# Side-chain replacements in an antibody Fv directed at a HigA antitoxin

## Sequences and site

The target was a HigA family addiction module antitoxin from Gammaproteobacteria, or possibly one domain of it: MSVTDAAKSLGVTRTALSRILNGSTGISADMALRLEAALDTSAEMWTSMQSQYELWCASQQDRPEIKPILVHL

The starting antibody Fv was: VH: QVQLVQSGAEVKKPGASVKVSCKASGYTFTDIYIHWVRQAPGQGLEWMGTIDPKSGNTNYAQKFQGRVSMTRDTSTSTVYMELSSLRYEDTAVYYCARPNTPLFRAMGLFGGGEFHYWGQGTLVTVSS VL: QSVLTQPASVSGSPGQSITISCTGTSSDLGDDNLVSWYQQHPGKAPKLMIYEDSKRPSGVSSRFSGSKSGNTASLTISGLQAEDEADYYCFSVTDDDEPVFGGGTKLTVL

Backbone model:
């Protein structure tokens, strides 16, 4: 699928979608709900994309060693 | 440190094929599309196509349909570009390049982004 | 033939500002097409200087700025320096989702 076709299906401009996919622009929860109300898309899809990008950016950075906190059930 | 390291220069005869490699390091190889761009001597830049390194799916420029094949080996974090039926005008420096976002590949969308990281280039000379 | 049109060359003196233009059709370089700029020194790979019309990647000098109006994008280099002498390419993804480069502009610093 192309960015153009996806933007049409989501009811956004091609540049708006490209900026989101570049991680340059987030979509607020309010905007995600507006898009869900106006389009056949879920608000969770939009917020999930932003969260996945933020996690990816963070995963590229160094961290101290973190040991798991183990809880036996 | 993201790096894209390409194979060395090649000399080929007209009608032969060439296969250029691009080894990625410094990030998760399967997260991000890799593109190929070429530049003939004294000429501008020309996009050839894109590969999804996770699935192997490709999107080629129409000019190269039928002559270009892009593949990858996830065990070595390497993509390959093979150009067949070489002509004198295929003499060029061939670059691999990558955007700085996983989201185009994650959503399965071609036709976006820009090239934040480039390989050093591979000169392919086609001569008799 | 290049989809995006740039002047073949531009020149300026050290310390001056220069602007490189890039023009396309509304489907190649319009409201719905983000523009990038690449710098290339002889024998080197291109380097991204501007993306999304006006953003600079980390490590790119604030002397480089980008803008777009109508179907024309502009790269402006202020405080021109000898190391700015290079080829410059505009870049866009068309409404058909095809990555395209301009024909390139040779910048000479006199």
């Amino acid at each position: 699928m192309s960015v153009t076709d996806a933007a049409k299906s989501l009811g956004v401009t091609r540049t708006a979608l490209s900026r989101i996919l570049n991680g340059s622009t987030g979509i607020s929860a309010d905007m995600a709900l507006r898009l869900e109300a106006a389009l056949d898309t879920s608000a969770e899809m939009w917020t999930s994309m932003q969260s996945q990008y933020e996690l990816w950016c963070a995963s590229q950075q160094d961290r101290p060693e973190i040991k798991p906190i183990l809880v036996h059930l | 440190q993201v790096q894209l390291v390409q194979s060395g220069a090649e000399v080929k005869k007209p009608g032969a094929s060439v296969k250029v490699s691009c080894k990625a390091s410094g990030y998760t190889f399967t997260d991000i599309y890799i593109h190929w761009v070429r530049q003939a001597p004294g000429q501008g830049l020309e996009w050839m196509g894109t590969i999804d390194p996770k699935s192997g799916n490709t999107n080629y420029a129409q000019k190269f349909q039928g002559r270009v094949s892009m593949t990858r080996d996830t065990s070595t974090s390497t993509v390959y570009m093979e150009l067949s039926s070489l002509r004198y005008e295929d003499t060029a420096v061939y670059y691999c390049a990558r955007p700085n976002t996983p989201l185009f590949r994650a959503m399965g969308l071609f036709g976006g982004g820009e090239f934040h990281y480039w390989g050093q280039g591979t000169l392919v000379t086609v001569s008799s | 033939q290049s989809v995006l049109t740039q002047p073949a060359s531009v020149s300026g003196s050290p310390g001056q500002s220069i602007t490189i233009s890039c023009t396309g059709t509304s489907s190649d370089l319009g409201d719905d097409n983000l523009v990038s700029w690449y710098q290339q020194h002889p024998g080197k790979a291109p380097k991204l200087m501007i993306y999304e019309d006006s953003k600079r990647p980390s490590g790119v000098s604030s002397r480089f700025s980008g803008s777009k109006s109508g179907n024309t994008a502009s790269l402006t280099i202020s405080g021109l320096q000898a190391e700015d002498e290079a080829d410059y390419y505009c870049f866009s993804v068309t409404d058909d989702d095809e990555p395209v480069f301009g024909g390139g502009t040779k910048l000479t610093v006199l």

The largely helical site comprised the target's N-terminal residues, the stretch from Thr13 to Ile27, and positions between Leu35 and Trp56. Heavy CDR3 lay against Met1, Val3, Leu21, Asn22 and Tyr53, while the light loops met polar residues, including Arg14 and Arg19. Below, binder residues are labelled heavy or light and numbered sequentially along each chain; unlabelled residues belong to the target. All structures and effects on binding came from computational prediction, and none was measured in a laboratory.

## Candidate 1: heavy L109D, light E52D and D95S

Heavy Leu109 rested against Met1 and Ala6, light Glu52 formed a salt bridge with Arg19 and hydrogen bonds to Asn22 and Ser24, and light Asp95 bonded to Thr4 through its backbone. Predicted affinity was far lower than for the starting design, and no reliable complex emerged. Burying a charge or shortening the salt-bridging side chain could each have been responsible.

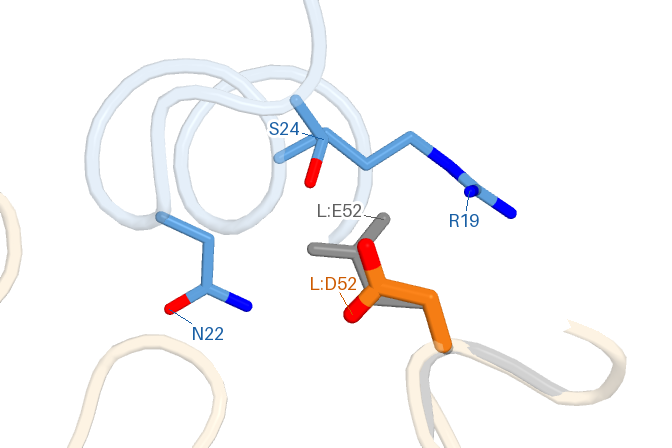
Light E52D overlaid on the earlier complex near Arg19, Asn22 and Ser24, with the old side chain gray, the new one orange and target residues blue. In every panel, a dashed line is a polar contact in that particular model; the description keeps to bonds found in a majority of the models.

## Candidate 2: heavy P102T, L103F and F110Y, light D32N

Heavy Pro102 touched Tyr53, heavy Leu103 touched Leu21, heavy Phe110 made backbone hydrogen bonds with Met1 and Val3, and light Asp32 lay against Arg14. Modelled binding seemed stronger than at the start, and all four replacements were carried forward.

Heavy Phe103 spread across Leu21, Gly23, Ile27, Met49 and Tyr53, while heavy Thr102 only grazed Met49. Heavy Tyr110 kept the backbone pairing, and the backbone of light Asn32 bonded to Arg14. Heavy Ala106 and Met107 also gained hydrophobic contacts. Fuller packing was a plausible cause, although no replacement was isolated.

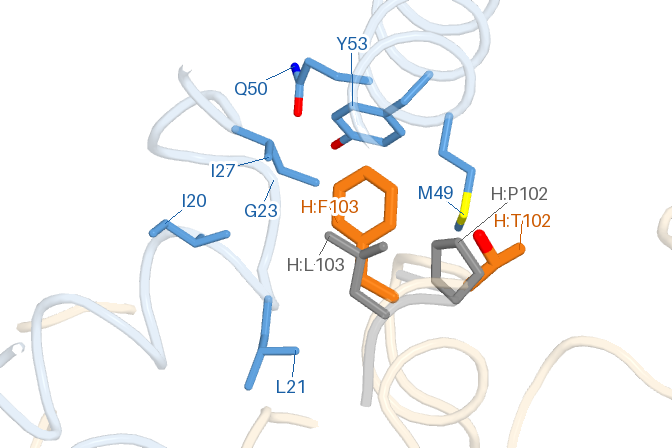
Heavy L103F and P102T near Leu21, Ile27, Met49 and Tyr53, with the old binder overlaid on the new complex.

## Candidate 3: heavy F104Y

Heavy Phe104 leaned on Leu21. With tyrosine there, recognition of the target was predicted to deteriorate, so candidate 2 remained the best design so far. The ring kept Leu21 and added packing and a hydrogen bond with Asn22, contacts that did not explain the decline.

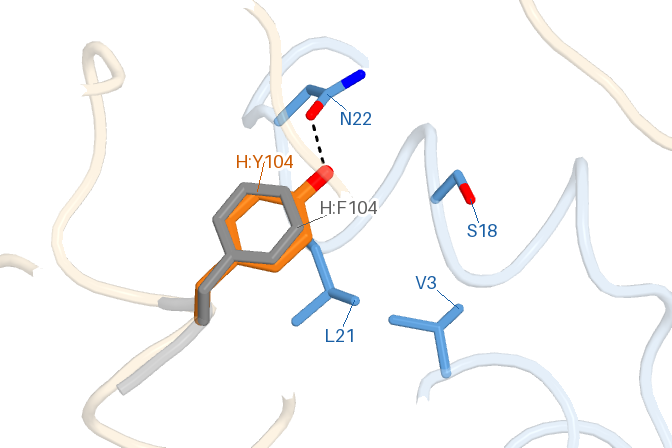
Heavy F104Y beside Val3, Leu21 and Asn22.

## Candidate 4: heavy A106P and G112E, light E52F

Heavy Ala106 contacted Trp46 and Met49, heavy Gly112 brushed Val3, and light Glu52 engaged Arg19, Asn22 and Ser24. Computed affinity was far below that of the best design so far, with no dependable binding geometry. Phenylalanine could not supply the glutamate's polar bonds, and the heavy replacements may also have distorted their loop.

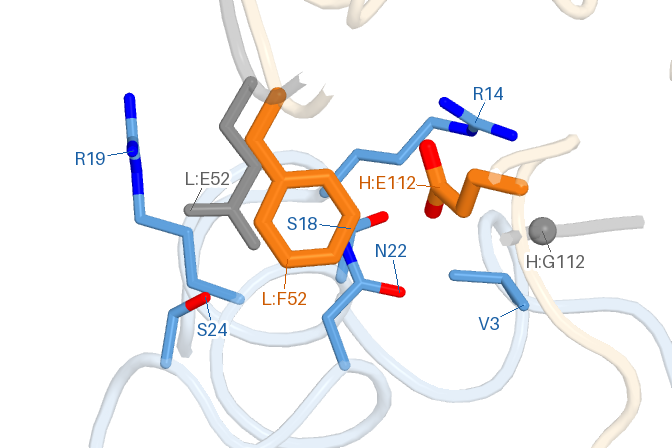
Light E52F and heavy G112E overlaid on the earlier complex near Val3, Arg19, Asn22 and Ser24.

## Candidate 5: heavy F103V

Heavy Phe103 covered the patch formed by Leu21, Gly23, Ile27, Met49 and Tyr53. Predicted binding appeared much weaker with valine, and the Fv could not be placed with certainty. The short, branched side chain was probably unable to span this surface, suggesting that hydrophobicity alone was insufficient.

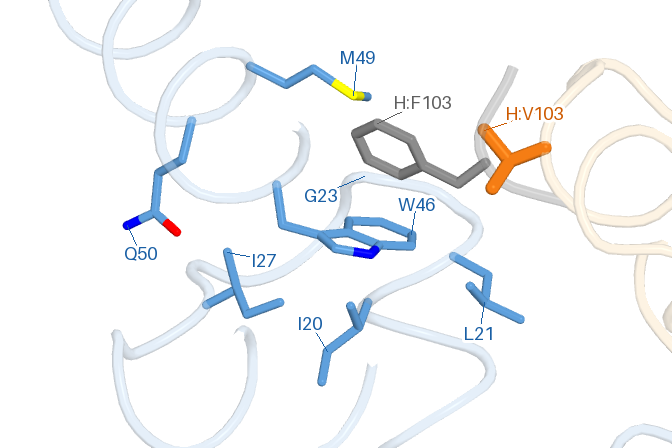
Heavy F103V among Leu21, Ile27 and Met49.

## Candidate 6: light D97Q

Light Asp97 hydrogen-bonded to Ser2 and Thr4 and formed a salt bridge with Arg14. With glutamine, recognition was expected to deteriorate sharply, and the docking became uncertain. The longer, neutral amide could still form hydrogen bonds, so the loss probably reflected the missing charge, the altered reach, or both.

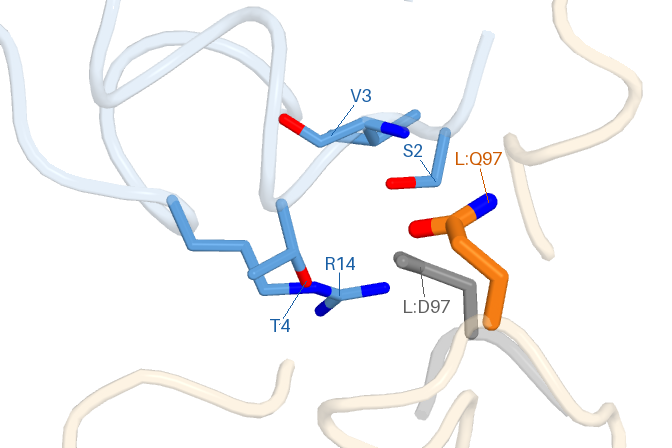
Light D97Q overlaid on the earlier complex near Ser2, Thr4 and Arg14.

## Candidate 7: heavy F103L, A106G and G111A, light V93I

Heavy Phe103 and Ala106 lay on the hydrophobic surface around Met49, the backbone of heavy Gly111 bonded to Arg14, and light Val93 touched that same arginine. Predicted affinity was far lower, and no trustworthy complex resulted. Reduced packing may have contributed, but leucine at heavy 103 had allowed the starting design to dock, so it was unlikely to be the whole explanation.

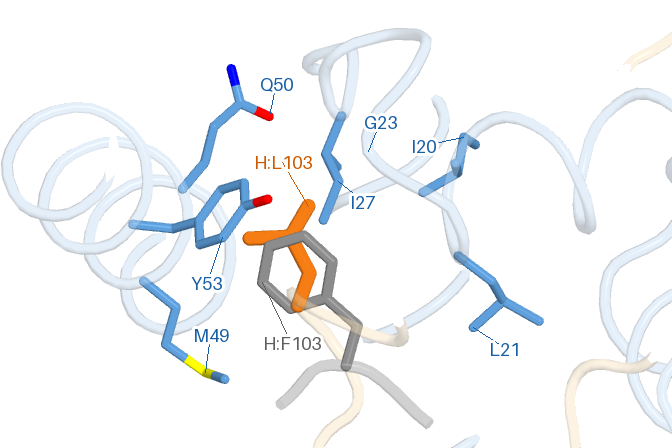
Heavy F103L near Leu21, Ile27, Met49 and Tyr53.

## Candidate 8: heavy T101L and F104H, light D97I

Heavy Thr101 hydrogen-bonded to the Leu21 backbone and touched Asn22 and Tyr53, heavy Phe104 contacted Leu21, and light Asp97 bridged Ser2, Thr4 and Arg14. Modelled binding seemed far weaker, with the Fv's position unresolved. Losing the light-chain carboxylate might have sufficed, as in candidate 6, although the threonine hydroxyl disappeared too.

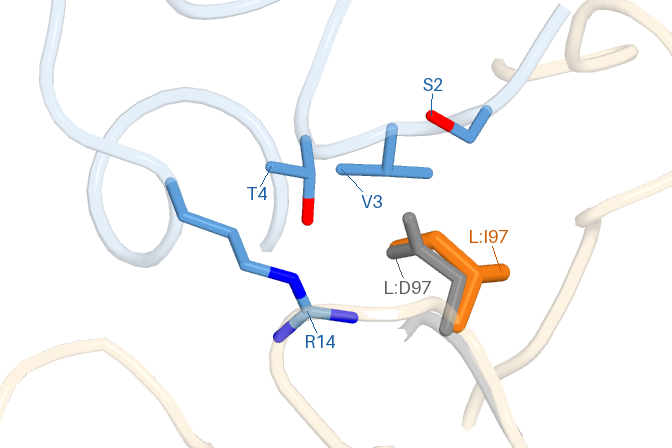
Light D97I overlaid on the earlier complex near Ser2, Thr4 and Arg14.

## Candidate 9: heavy L109N

Heavy Leu109 nestled among Met1, Ala6 and Leu21. With asparagine, recognition was predicted to worsen greatly, and no credible arrangement was found. An amide of similar size probably shed its water here without finding hydrogen-bond partners, an inference also consistent with the aspartate in candidate 1.

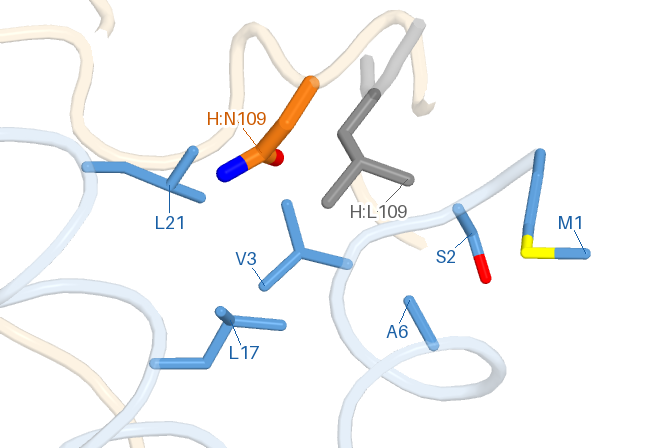
Heavy L109N overlaid on the earlier complex near Met1, Ala6 and Leu21.

## Candidate 10: heavy F103M

The ring of heavy Phe103 extended from Leu21 to Ile27 and Tyr53. The methionine variant had lower computed affinity than the best design so far. It retained Leu21 and Met49 and reached Trp46, but gave up Gly23, Ile27 and Tyr53, while heavy Thr101 and Ala106 also lost packing. A long, flexible chain apparently substituted better than valine, yet less well than a flat ring.

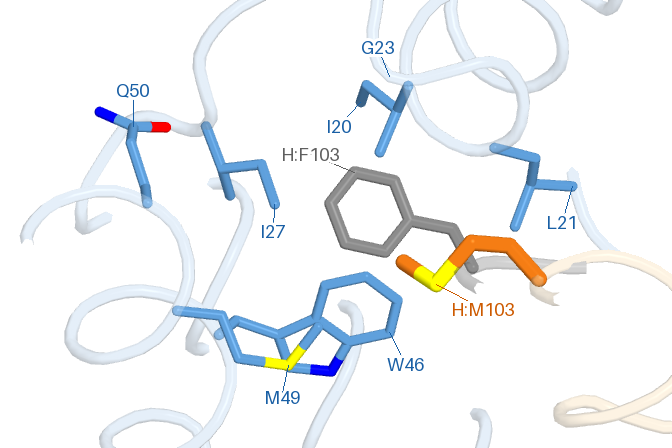
Heavy F103M among Leu21, Ile27, Trp46 and Met49.

## Candidate 11: heavy T101E, F103A and A106T, light D31Y

Heavy Thr101 bonded to the Leu21 backbone, heavy Phe103 and Ala106 shared Met49, and light Asp31 only skimmed Thr15. Predicted binding looked far weaker, without a well-defined complex. Given the single replacements at heavy 103, removal of the ring was a likely contributor, although the other effects could not be separated.

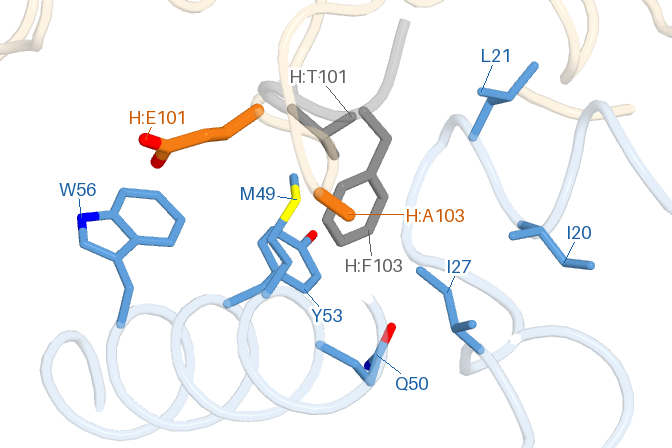
Heavy F103A and T101E overlaid on the earlier complex near Leu21, Met49, Tyr53 and Trp56.

## Candidate 12: heavy Y110F

Heavy Tyr110 paired with Met1 and Val3 through backbone hydrogen bonds. On restoring phenylalanine, recognition was predicted to improve, and this became the best design so far. The Met1 bond persisted, but the Val3 bond and that between light Asn32 and Arg14 disappeared. The contacts therefore offered no explanation for the gain.

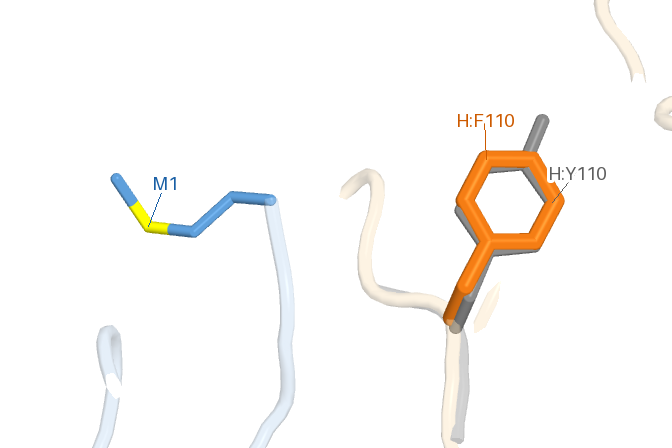
Heavy Y110F beside Met1.

## Candidate 13: heavy G108S

Heavy Gly108 made only marginal contact with Met1. The serine variant had far lower predicted affinity and could not be docked reliably. Direct contacts did not account for this; the loop may have needed a backbone conformation readily available only to glycine.

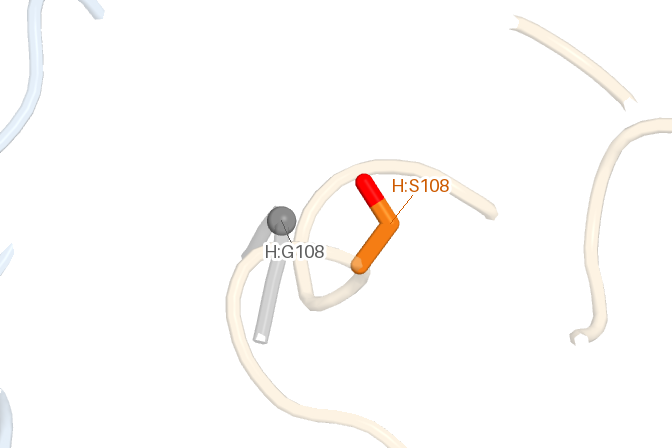
Heavy G108S overlaid on the earlier complex, with no target residue close enough to be drawn.

## Candidate 14: heavy F103I and M107V, light E52D and D97H

Heavy Phe103 occupied its hydrophobic patch, heavy Met107 touched Leu21, Leu35 and Trp46, and light Glu52 and Asp97 paired with Arg19 and Arg14, respectively. Computed binding seemed much weaker than for candidate 12, and no convincing complex formed. Packing and both salt bridges were disturbed together, leaving several possible causes.

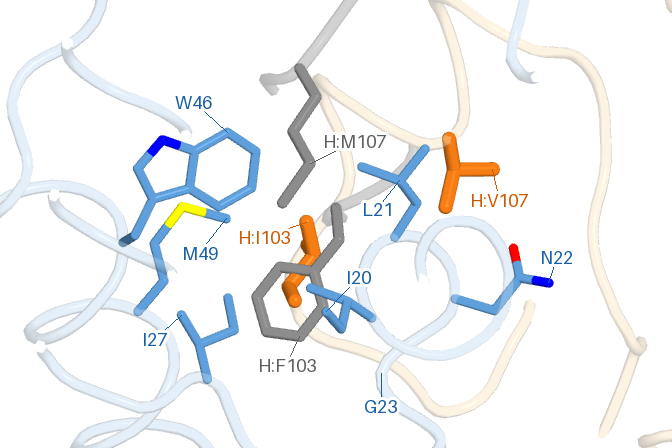
Heavy F103I and M107V near Leu21, Ile27, Trp46 and Met49.

## Candidate 15: heavy M107L

Heavy Met107 reached among Leu21, Leu35 and Trp46. With leucine, recognition was expected to deteriorate severely. The new side chain kept Trp46 and met Leu39 but lost Leu21 and Leu35; heavy Phe103 also shifted from Ile27 toward Trp46. The recess probably suited an unbranched, flexible chain, with branching displacing the neighbouring residues.

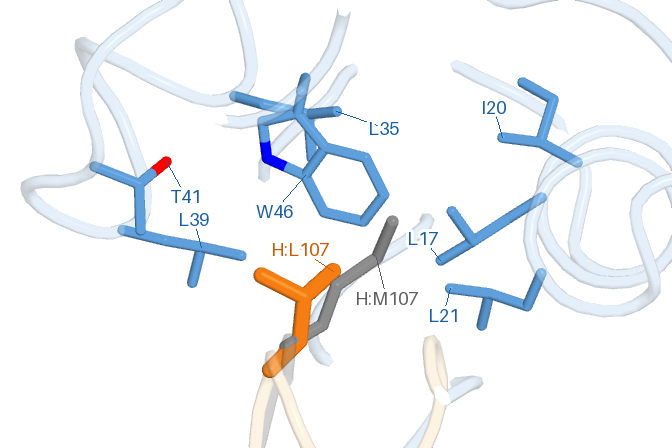
Heavy M107L among Leu21, Leu35, Leu39 and Trp46.

## Candidate 16: light N32E

Light Asn32 lay at the fringe of Arg14 and Thr15. The glutamate variant had higher predicted affinity and became the best design so far.

Light Glu32 lay along Arg14, bonded to it through its own backbone, and hydrogen-bonded to the backbones of Arg14 and Thr15. Light Thr94 gained a bond to Arg14 and heavy Asn100 one to Asn22, while heavy Gly111 lost its bond to Arg14 and light Asp97 its bond to Ser2. No new salt bridge appeared, so the benefit probably came from longer reach to backbone donors.

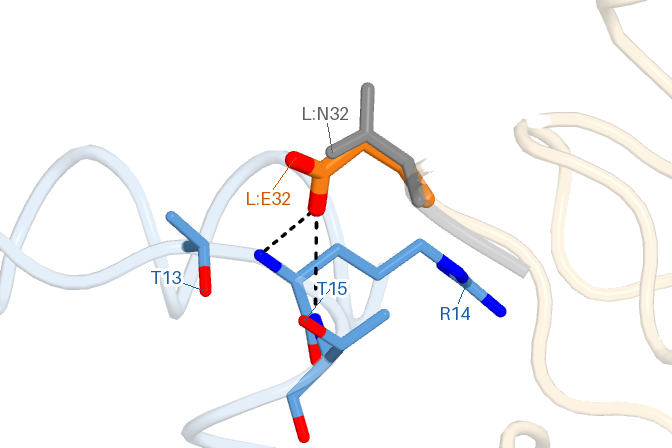
Light N32E beside Thr13, Arg14 and Thr15.

## Candidate 17: heavy F104Y

Heavy Phe104 now contacted both Leu21 and Asn22. Modelled binding with tyrosine seemed far weaker than for candidate 16. Heavy Tyr104 hydrogen-bonded to Asn22, but its packing there was lost, as were the contacts of heavy Asn100 and the packing of light Glu52 with that residue. The hydroxyl may have unsettled its neighbours in this setting.

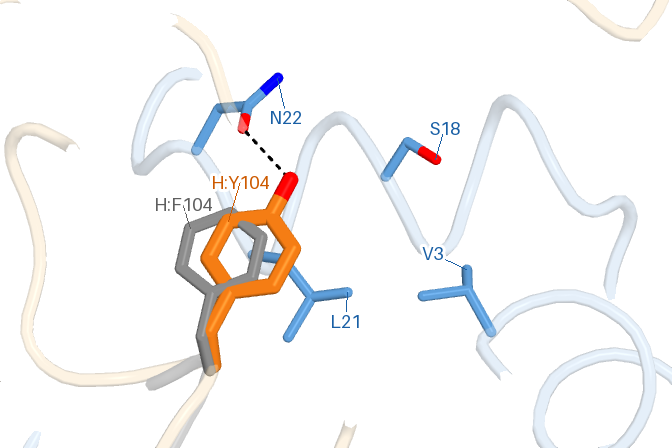
Heavy F104Y near Ser18, Leu21 and Asn22.

## Candidate 18: heavy T102P and F104Y, light N33L

Heavy Thr102 grazed Met49, heavy Phe104 contacted Leu21 and Asn22, and light Asn33 lay just within reach of Arg14 and Thr15. With all three replacements, recognition was predicted to improve, and they were retained.

Heavy Pro102 settled against Met49, light Leu33 against Arg14, and heavy Tyr104 hydrogen-bonded to Asn22 while keeping both packing contacts. Heavy Phe103 additionally reached Gln50, although heavy Asn100 lost its Asn22 bond. Since tyrosine alone had twice been unfavourable, the accompanying replacements presumably accommodated or outweighed it.

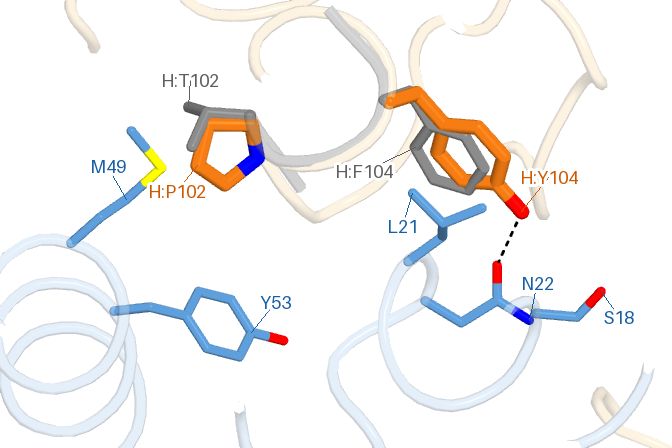
Heavy F104Y and T102P near Leu21, Asn22, Met49 and Tyr53.

## The resulting design

Candidate 18 was the best overall, with a confidently modelled interface and far stronger predicted binding than the starting design. Its net replacements were heavy L103F and F104Y and light D32E and N33L.

Its sequence was: VH: QVQLVQSGAEVKKPGASVKVSCKASGYTFTDIYIHWVRQAPGQGLEWMGTIDPKSGNTNYAQKFQGRVSMTRDTSTSTVYMELSSLRYEDTAVYYCARPNTPFYRAMGLFGGGEFHYWGQGTLVTVSS VL: QSVLTQPASVSGSPGQSITISCTGTSSDLGDELLVSWYQQHPGKAPKLMIYEDSKRPSGVSSRFSGSKSGNTASLTISGLQAEDEADYYCFSVTDDDEPVFGGGTKLTVL

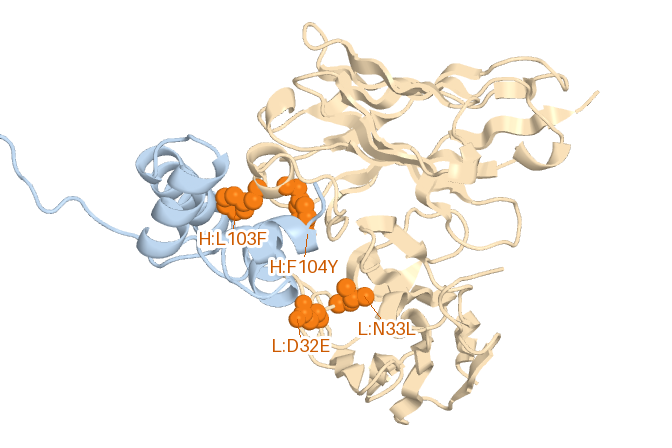
The final complex, with the target pale blue, the binder pale orange and side chains differing from the start as orange spheres.

## What the target wanted from a binder

The predictions favoured a hydrophobic heavy CDR3 gathered around Leu21: an aromatic ring at heavy 103 spanning Ile27, Met49 and Tyr53, unbranched methionine at heavy 107 reaching Leu35 and Trp46, and leucine at heavy 109 against the N-terminal residues. Glycine was preferred to serine at heavy 108, and phenylalanine to tyrosine at heavy 110.

On the polar side, they favoured aspartate at light 97 for Arg14 and glutamate at light 32 for the backbone around Arg14 and Thr15. Light Glu52, paired with Arg19, and heavy Thr101, bonded to the Leu21 backbone, also appeared worth keeping, although both were altered only in combinations.

The predictions disfavoured smaller or branched residues at heavy 103, branching at heavy 107, polarity at heavy 109 and loss of charge at light 97. Tyrosine at heavy 104 was best avoided on its own, having been accepted only alongside heavy Pro102 and light Leu33.